# Shaping a minibinder for a DUF4440 protein

The target is a DUF4440 domain-containing protein from Gemmatimonadota.

Target sequence: MNLVTGNKTYVPALIALLAFSVSLPGTGTAQDDIERAVENAQRSWLDHDMAALVSGSDTVRLRIPGIAPSASLRPGQAARLLEQYVRPTQELSFQVSSLRELSDDHVYAEMVRVYVVKGTDQQREETVLLGFRKIGGRWSLREVRVTP

Starting minibinder: DEEEKKKIIIAILIKLLKAKLKILRNMLRRVEHSHGHRDRGGRHTIIVLRLRIRQAERMIEALEKLQ

In silico complex, binder last:
């Protein structure tokens, strides 16, 4: 942890840094469960590691502000757009609020995102829907949608 | 003096997270007692509560390392 900012802008940066919880290695026993898939997505988002977020996916659909709606994107394309989307912000929390099952192989996780726009003290909140599909016994992320 | 202010803020955050954690654990216990893991709605609620609990635990652990 590096506290290079001044103390007057320190509290938002410290909170955002603490929201980057350290991932514990060696816990692979539940990697095919929706619980594990949501937790991995949560950690990836909090770390702004969008490549990790989409790494298990063949295609990802994005519905986010400032980016034209598209059909399915390749993971690398989706990661770059998501990185652009989150780059001007610091994450405070990214917590699951509900799971909605559309079918046995199609689940949406409703996430509440709390963040601060860099260079400001203003905290903002938005809902992010993560669409997961079960393919070949594994849950993969297939959609990221930000709802106003 | 500023280091002392940081320690106080961290201690307050830990206390608030521990209070939140107690509430979440109580909720999880109640859901597990009433509905169990076989009901689909109950299973999803259990998953959500577990994820929130683990995040709070990770935040507390990180804060305790800063003290």
């Amino acid at each position: 942890m590096n506290l290079v900012t001044g103390n007057k802008t320190y509290v938002p940066a410290l909170i955002a840094l603490l929201a980057f919880s350290v991932s514990l290695p060696g816990t692979g026993t539940a990697q095919d469960d929706i619980e594990r898939a949501v937790e991995n997505a949560q950690r990836s988002w909090l770390d702004h590691d969008m490549a990790a977020l989409v790494s298990g996916s063949d295609t990802v659909r994005l519905r986010i502000p400032g980016i034209a709606p598209s059909a399915s994107l390749r993971p690398g394309q989706a990661a770059r757009l998501l990185e652009q989307y989150v780059r001007p912000t610091q994450e405070l929390s990214f917590q699951v609020s509900s799971l909605r099952e559309l079918s046995d192989d199609h689940v949406y996780a409703e996430m509440v995102r709390v963040y601060v726009v860099k260079g400001t003290d203003q905290q903002r909140e938005e809902t992010v829907l993560l669409g997961f599909r079960k393919i070949g016994g594994r849950w993969s992320l297939r959609e990221v949608r930000v709802t106003p | 003096d500023e280091e002392e202010k940081k320690k106080i803020i961290i201690a307050i955050l830990i206390k608030l997270l521990k209070a939140k954690l107690k509430i979440l654990r109580n909720m999880l216990r109640r859901v597990e007692h009433s509905h169990g893991h076989r009901d689909r709605g109950g299973r999803h609620t259990i998953i959500v509560l577990r994820l929130r609990i683990r995040q709070a635990e990770r935040m507390i652990e990180a804060l305790e390392k800063l003290q």

All structures and binding effects here come from computation, not from experiment.

## Polar contacts of the binder's two helices

What does p.Gln55Tyr do in the binder's second helix? Predicted affinity increases. Glutamine hydrogen-bonds to target Gln42 and rests against Gln95, whereas tyrosine lies across Gln42, Leu46, Ser93 and Gln95. The broad ring, spanning target helix and strand, probably outweighs the loss of that hydrogen bond and of another from binder Arg52 to the backbone of target Val96. This variant becomes the current lead.

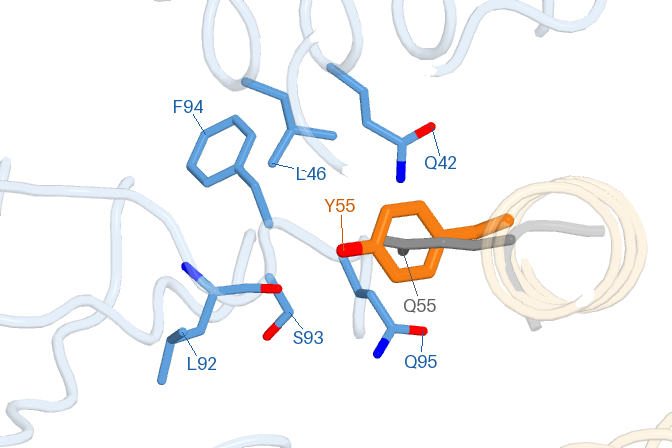
The site of p.Gln55Tyr, with the old side chain gray, the new one orange, and target residues including Gln42, Leu46, Ser93 and Gln95 blue. In every panel, a dashed line is a polar contact in that particular model; a bond that most other predictions lack is treated as absent in the text.

How does the lead respond to p.Glu2Lys/p.Arg40Lys? It ranks about the same, and neither mutation is kept. Binder position 2 gives up only a glancing contact with target Tyr10. Lys40, positively charged like arginine, preserves the salt bridges to target Glu101 and Asp104.

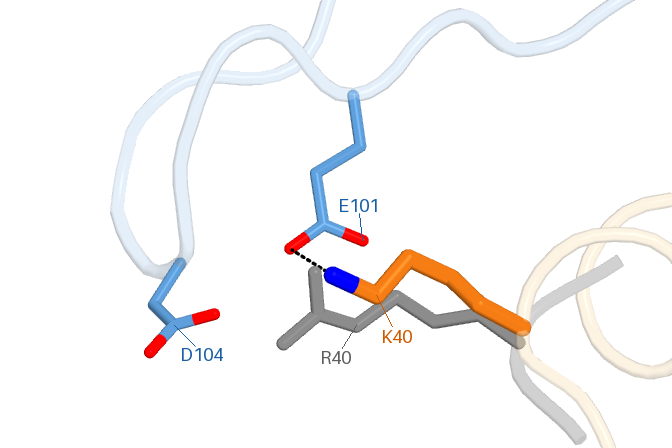
The p.Arg40Lys site beside target Glu101 and Asp104.

What follows from p.Lys20Tyr in the first helix? The variant ranks worse and is dropped. Lysine grazes target Gln95, while tyrosine finds no lasting partner. The binder repositions and its Arg52 regains the hydrogen bond to target Val96, so the contacts do not readily explain the decline.

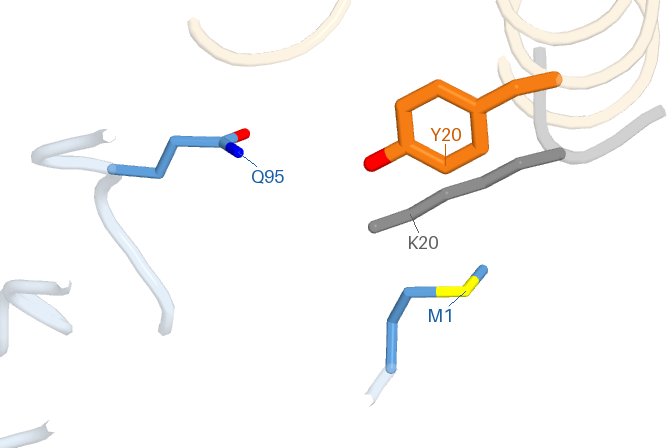
The p.Lys20Tyr site with target Met1 and Gln95.

What is the effect of p.Glu2His/p.Arg50Lys? Predicted affinity decreases, so the lead stands. Binder His2 makes no stable contact. Lys50 still touches target Glu35 but loses arginine's salt bridge to it and its contact with Gln31. Binder Arg54 also loses its bridge to Glu35, and binder Tyr55 leaves target Ser93. Poorer charge pairing is a plausible cause, although the two mutations are not separated.

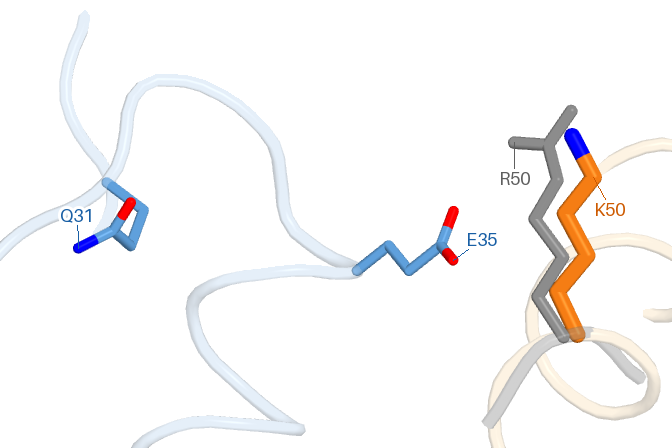
The p.Arg50Lys site with target Gln31 and Glu35.

And p.Glu2Lys alone? It is predicted to be harmless, with no gain, and is not retained. A faint contact with target Tyr10 gives way to one with Met1. Elsewhere, binder Leu13 meets target Ile15, while binder Arg40 and Val48 lose their links to target Asp104 and Leu99, respectively. This end of the binder seems to contribute little.

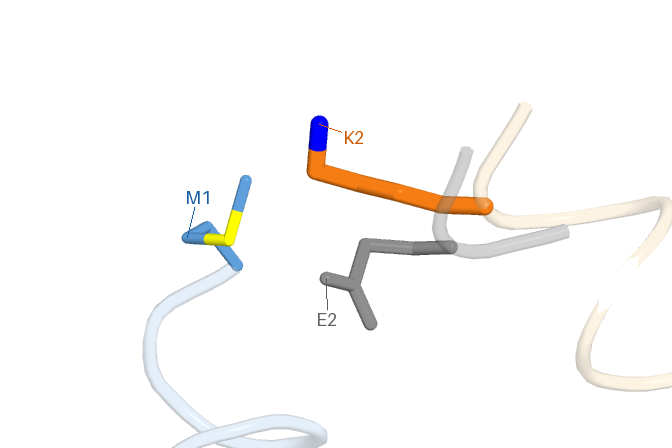
The p.Glu2Lys site near target Met1, with the old binder laid onto the new pose.

## The contact face of the second helix

How does p.His44Leu fare? It ranks better and becomes the current lead. Both side chains sit against target Leu99 and Glu101, but leucine is nonpolar and probably suits Leu99 and the hydrocarbon stem of Glu101 better. Binder Arg52 also recovers its hydrogen bond to the target's Val96 backbone.

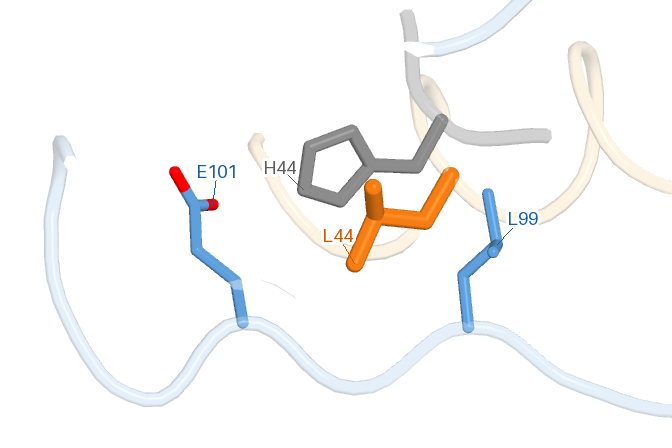
The p.His44Leu site against target Leu99 and Glu101.

What happens with p.Arg54Ile/p.Leu63Ile? Predicted affinity decreases sharply, and both are discarded. Binder Arg54 forms salt bridges with target Glu35 and Glu39, whereas uncharged isoleucine only brushes Glu39. Position 63 loses a marginal contact with target Leu18. The binder moves, breaking its Arg52 hydrogen bond and parting its Tyr55 from target Gln42. The lost charge is the likelier cause, but it is not isolated here.

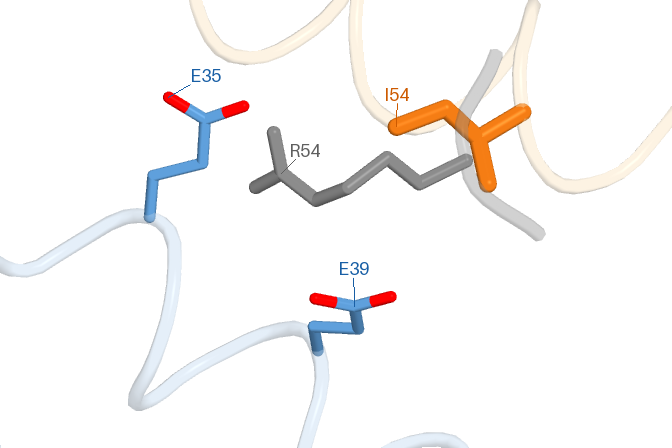
The p.Arg54Ile site facing target Glu35 and Glu39.

Does p.Leu44Tyr change the ranking? Not appreciably, so leucine stays. The binder settles differently, but tyrosine covers the same target residues, Leu99 and Glu101. The site apparently accepts either an aliphatic chain or a large, mostly nonpolar ring.

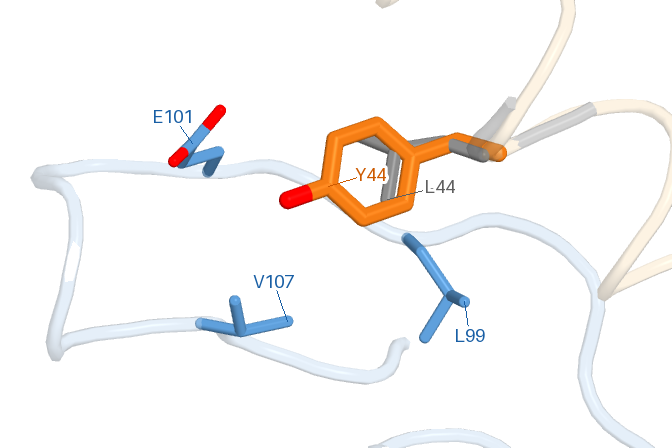
The p.Leu44Tyr site with target Leu99, Glu101 and Val107.

What comes of p.Tyr55Pro? It is predicted to be very harmful and is rejected. Tyrosine's spread over target Gln42, Leu46, Ser93 and Gln95 shrinks to light touches on the two glutamines. Proline also lacks the backbone NH that a helix uses for hydrogen bonding, so distortion may compound the lost surface.

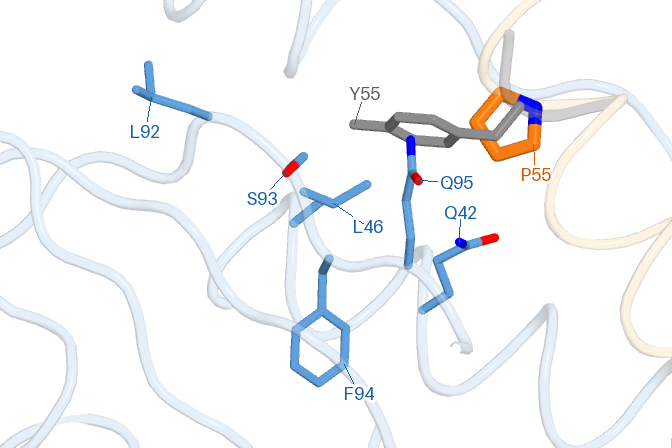
The p.Tyr55Pro site among target Gln42, Leu46, Ser93 and Gln95.

## The first helix and the arginines by the target's strand

How does the first helix take p.Ile9Lys/p.Leu16His? Predicted affinity increases, making this the current lead. Binder position 9 loses its contact with target Val11, position 16 has no regular partner before or after, and the binding position changes. These contacts do not explain the gain. Removing nonpolar side chains may favor a different placement, but neither mutation can be credited alone.

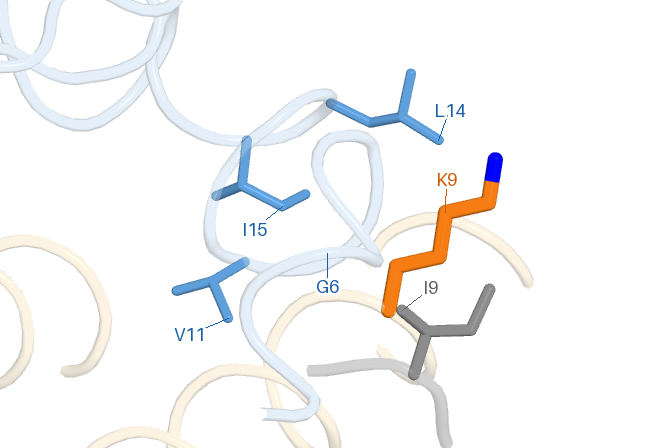
The p.Ile9Lys site with target Gly6, Val11, Leu14 and Ile15.

What does p.Arg52Ala do to this lead? The variant ranks far worse and is set aside. Binder Arg52 now only skims target Gln95 and Val96. Alanine reaches neither, and the binder is displaced. So little lost contact hardly accounts for so large an effect.

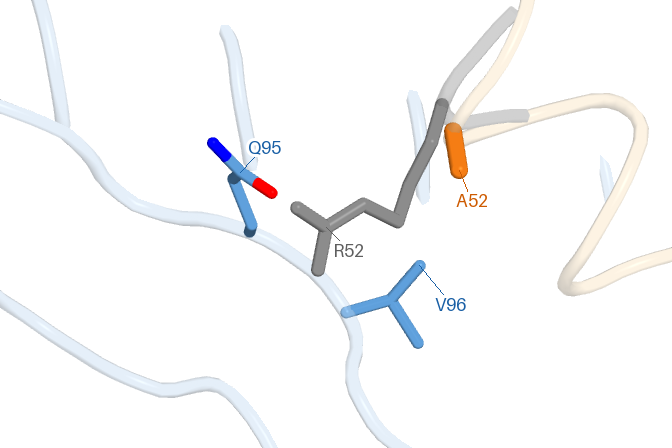
The p.Arg52Ala site opposite target Gln95 and Val96.

What about p.Arg52Val? Predicted affinity again decreases steeply, and arginine remains. Valine makes firmer contact with target Gln95 than arginine does, yet the binder's placement changes. Arginine's length or its charged, hydrogen-bonding tip may be what counts.

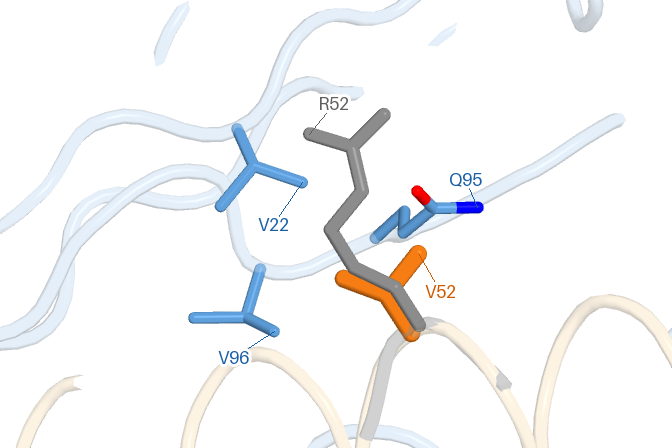
The p.Arg52Val site with target Val22, Gln95 and Val96, the old binder laid onto the new pose.

How does p.Arg40Lys behave by itself? It is predicted to be neutral and is not adopted. Lysine keeps the salt bridge to target Glu101 and adds one to Asp104, while binder Leu63 meets target Leu18 in an adjusted pose. Either positive side chain seems to serve this acidic patch.

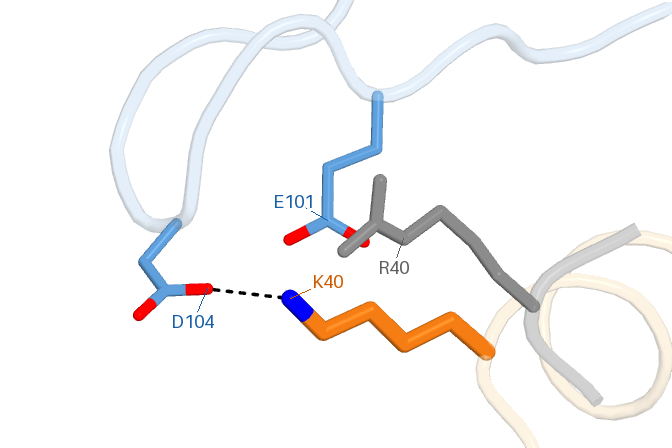
The p.Arg40Lys site next to target Glu101 and Asp104.

## Outlying glutamates and the second helix's arginines

Does p.Glu32Gln matter? The ranking is essentially unchanged, and the lead stays. Although the binder moves, neither side chain at this first-helix position engages the target, which fits the indifference to its charge.

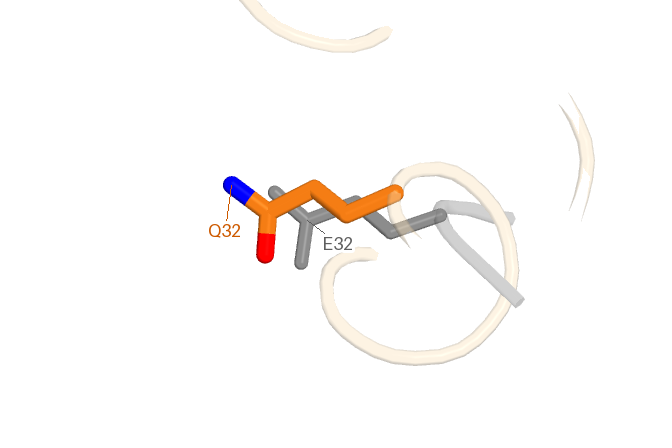
The p.Glu32Gln site, with no target residue close enough to draw.

How does p.Glu61Ala compare with the lead? It ranks about level and is not carried forward. The binding geometry alters, but neither glutamate nor alanine at this second-helix position holds on to the target, so the trimming has no contact to remove.

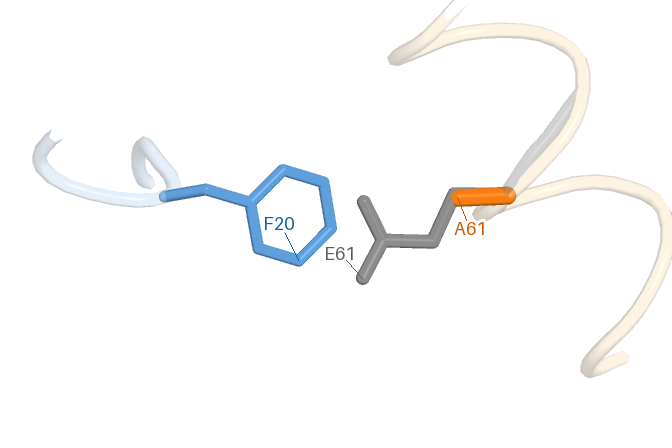
The p.Glu61Ala site with target Phe20, the old binder laid onto the new pose.

What results from p.Arg54Pro? A large decrease in predicted affinity rules it out. The salt bridges to target Glu35 and Glu39 vanish, the binder shifts, and its Tyr55 leaves target Gln42. Lost charge fits the earlier isoleucine variant too, though proline may also bend the helix.

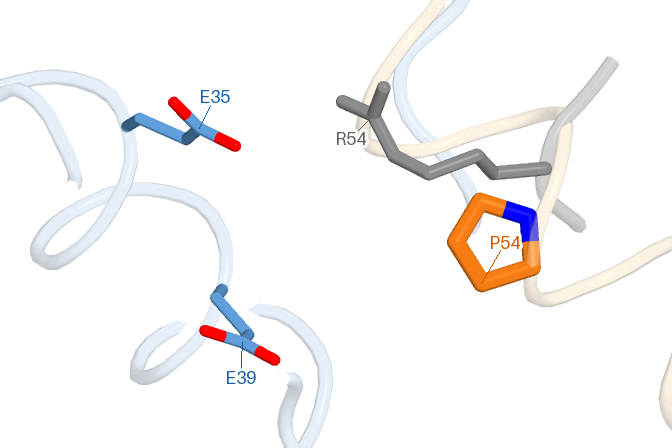
The p.Arg54Pro site across from target Glu35 and Glu39.

Where does p.Arg52Met rank? Far worse than the lead, which is retained. Methionine lies against target Val96 and Ser97, and in the rearranged complex binder Lys9 reaches target Tyr10. Since a long nonpolar chain fares as poorly as short ones, arginine's charged tip probably matters, though its faint contacts do not show how.

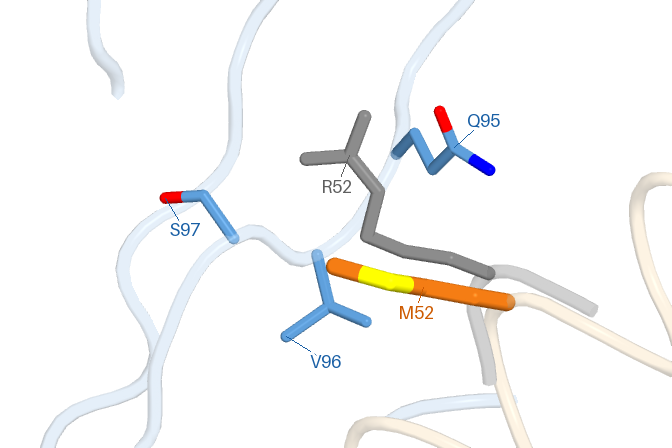
The p.Arg52Met site beside target Gln95, Val96 and Ser97.

What does p.Arg40Tyr/p.Arg54Tyr bring? The pair is predicted to be very harmful and is not kept. The binder can no longer be placed reliably, so its new contacts are unknown. Tyrosines cannot replace the salt bridges from position 40 to target Glu101 or from position 54 to Glu35 and Glu39, but each mutation's share is unclear.

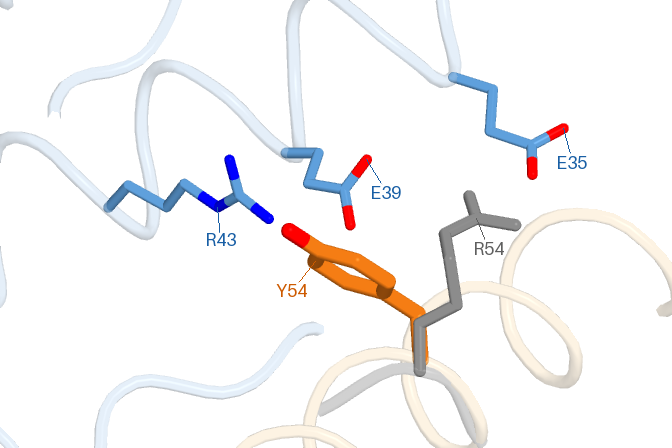
The p.Arg54Tyr site with target Glu35, Glu39 and Arg43, the variant laid onto the earlier design's pose.

## The interface as a whole

The best design carries p.Ile9Lys/p.Leu16His/p.His44Leu/p.Gln55Tyr. It ranks far better than the start, and its interface is predicted with confidence.

Final sequence: DEEEKKKIKIAILIKHLKAKLKILRNMLRRVEHSHGHRDRGGRLTIIVLRLRIRYAERMIEALEKLQ

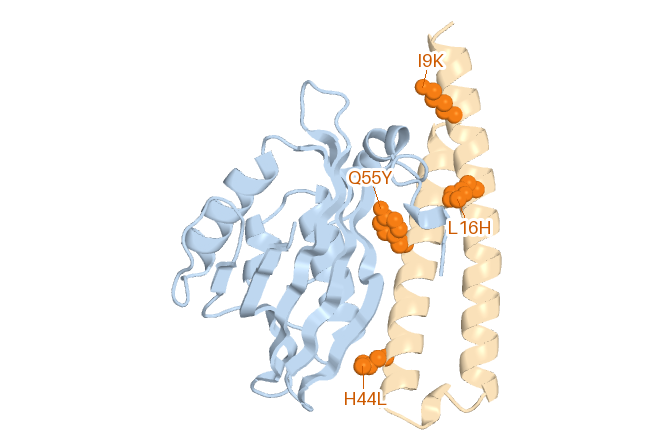
The final complex, with the target pale blue, the binder pale orange, and side chains that differ from the start as orange spheres.

The predictions favor a binder whose second helix carries the interface, with nonpolar side chains flanked by positive charges. Binder Ile47, Val48 and Leu51, never varied here, together cover target residues including Val38, Val96 and Leu99. Position 44 suits leucine or tyrosine over target Leu99, and position 55 suits tyrosine between target Gln42, Leu46 and Gln95. Binder Arg50, Arg54 and Arg58 pair with the acidic patch formed by target Glu35 and Glu39, while position 40 takes arginine or lysine opposite target Glu101.

The computed rankings also favor keeping binder Arg52 despite its sparse contacts, and Lys9 with His16 as a pair. Binder positions 2, 32 and 61 look tolerant. They argue against proline at 54 or 55, nonpolar replacements at 52 or 54, tyrosine at 20 and, less certainly, lysine at 50.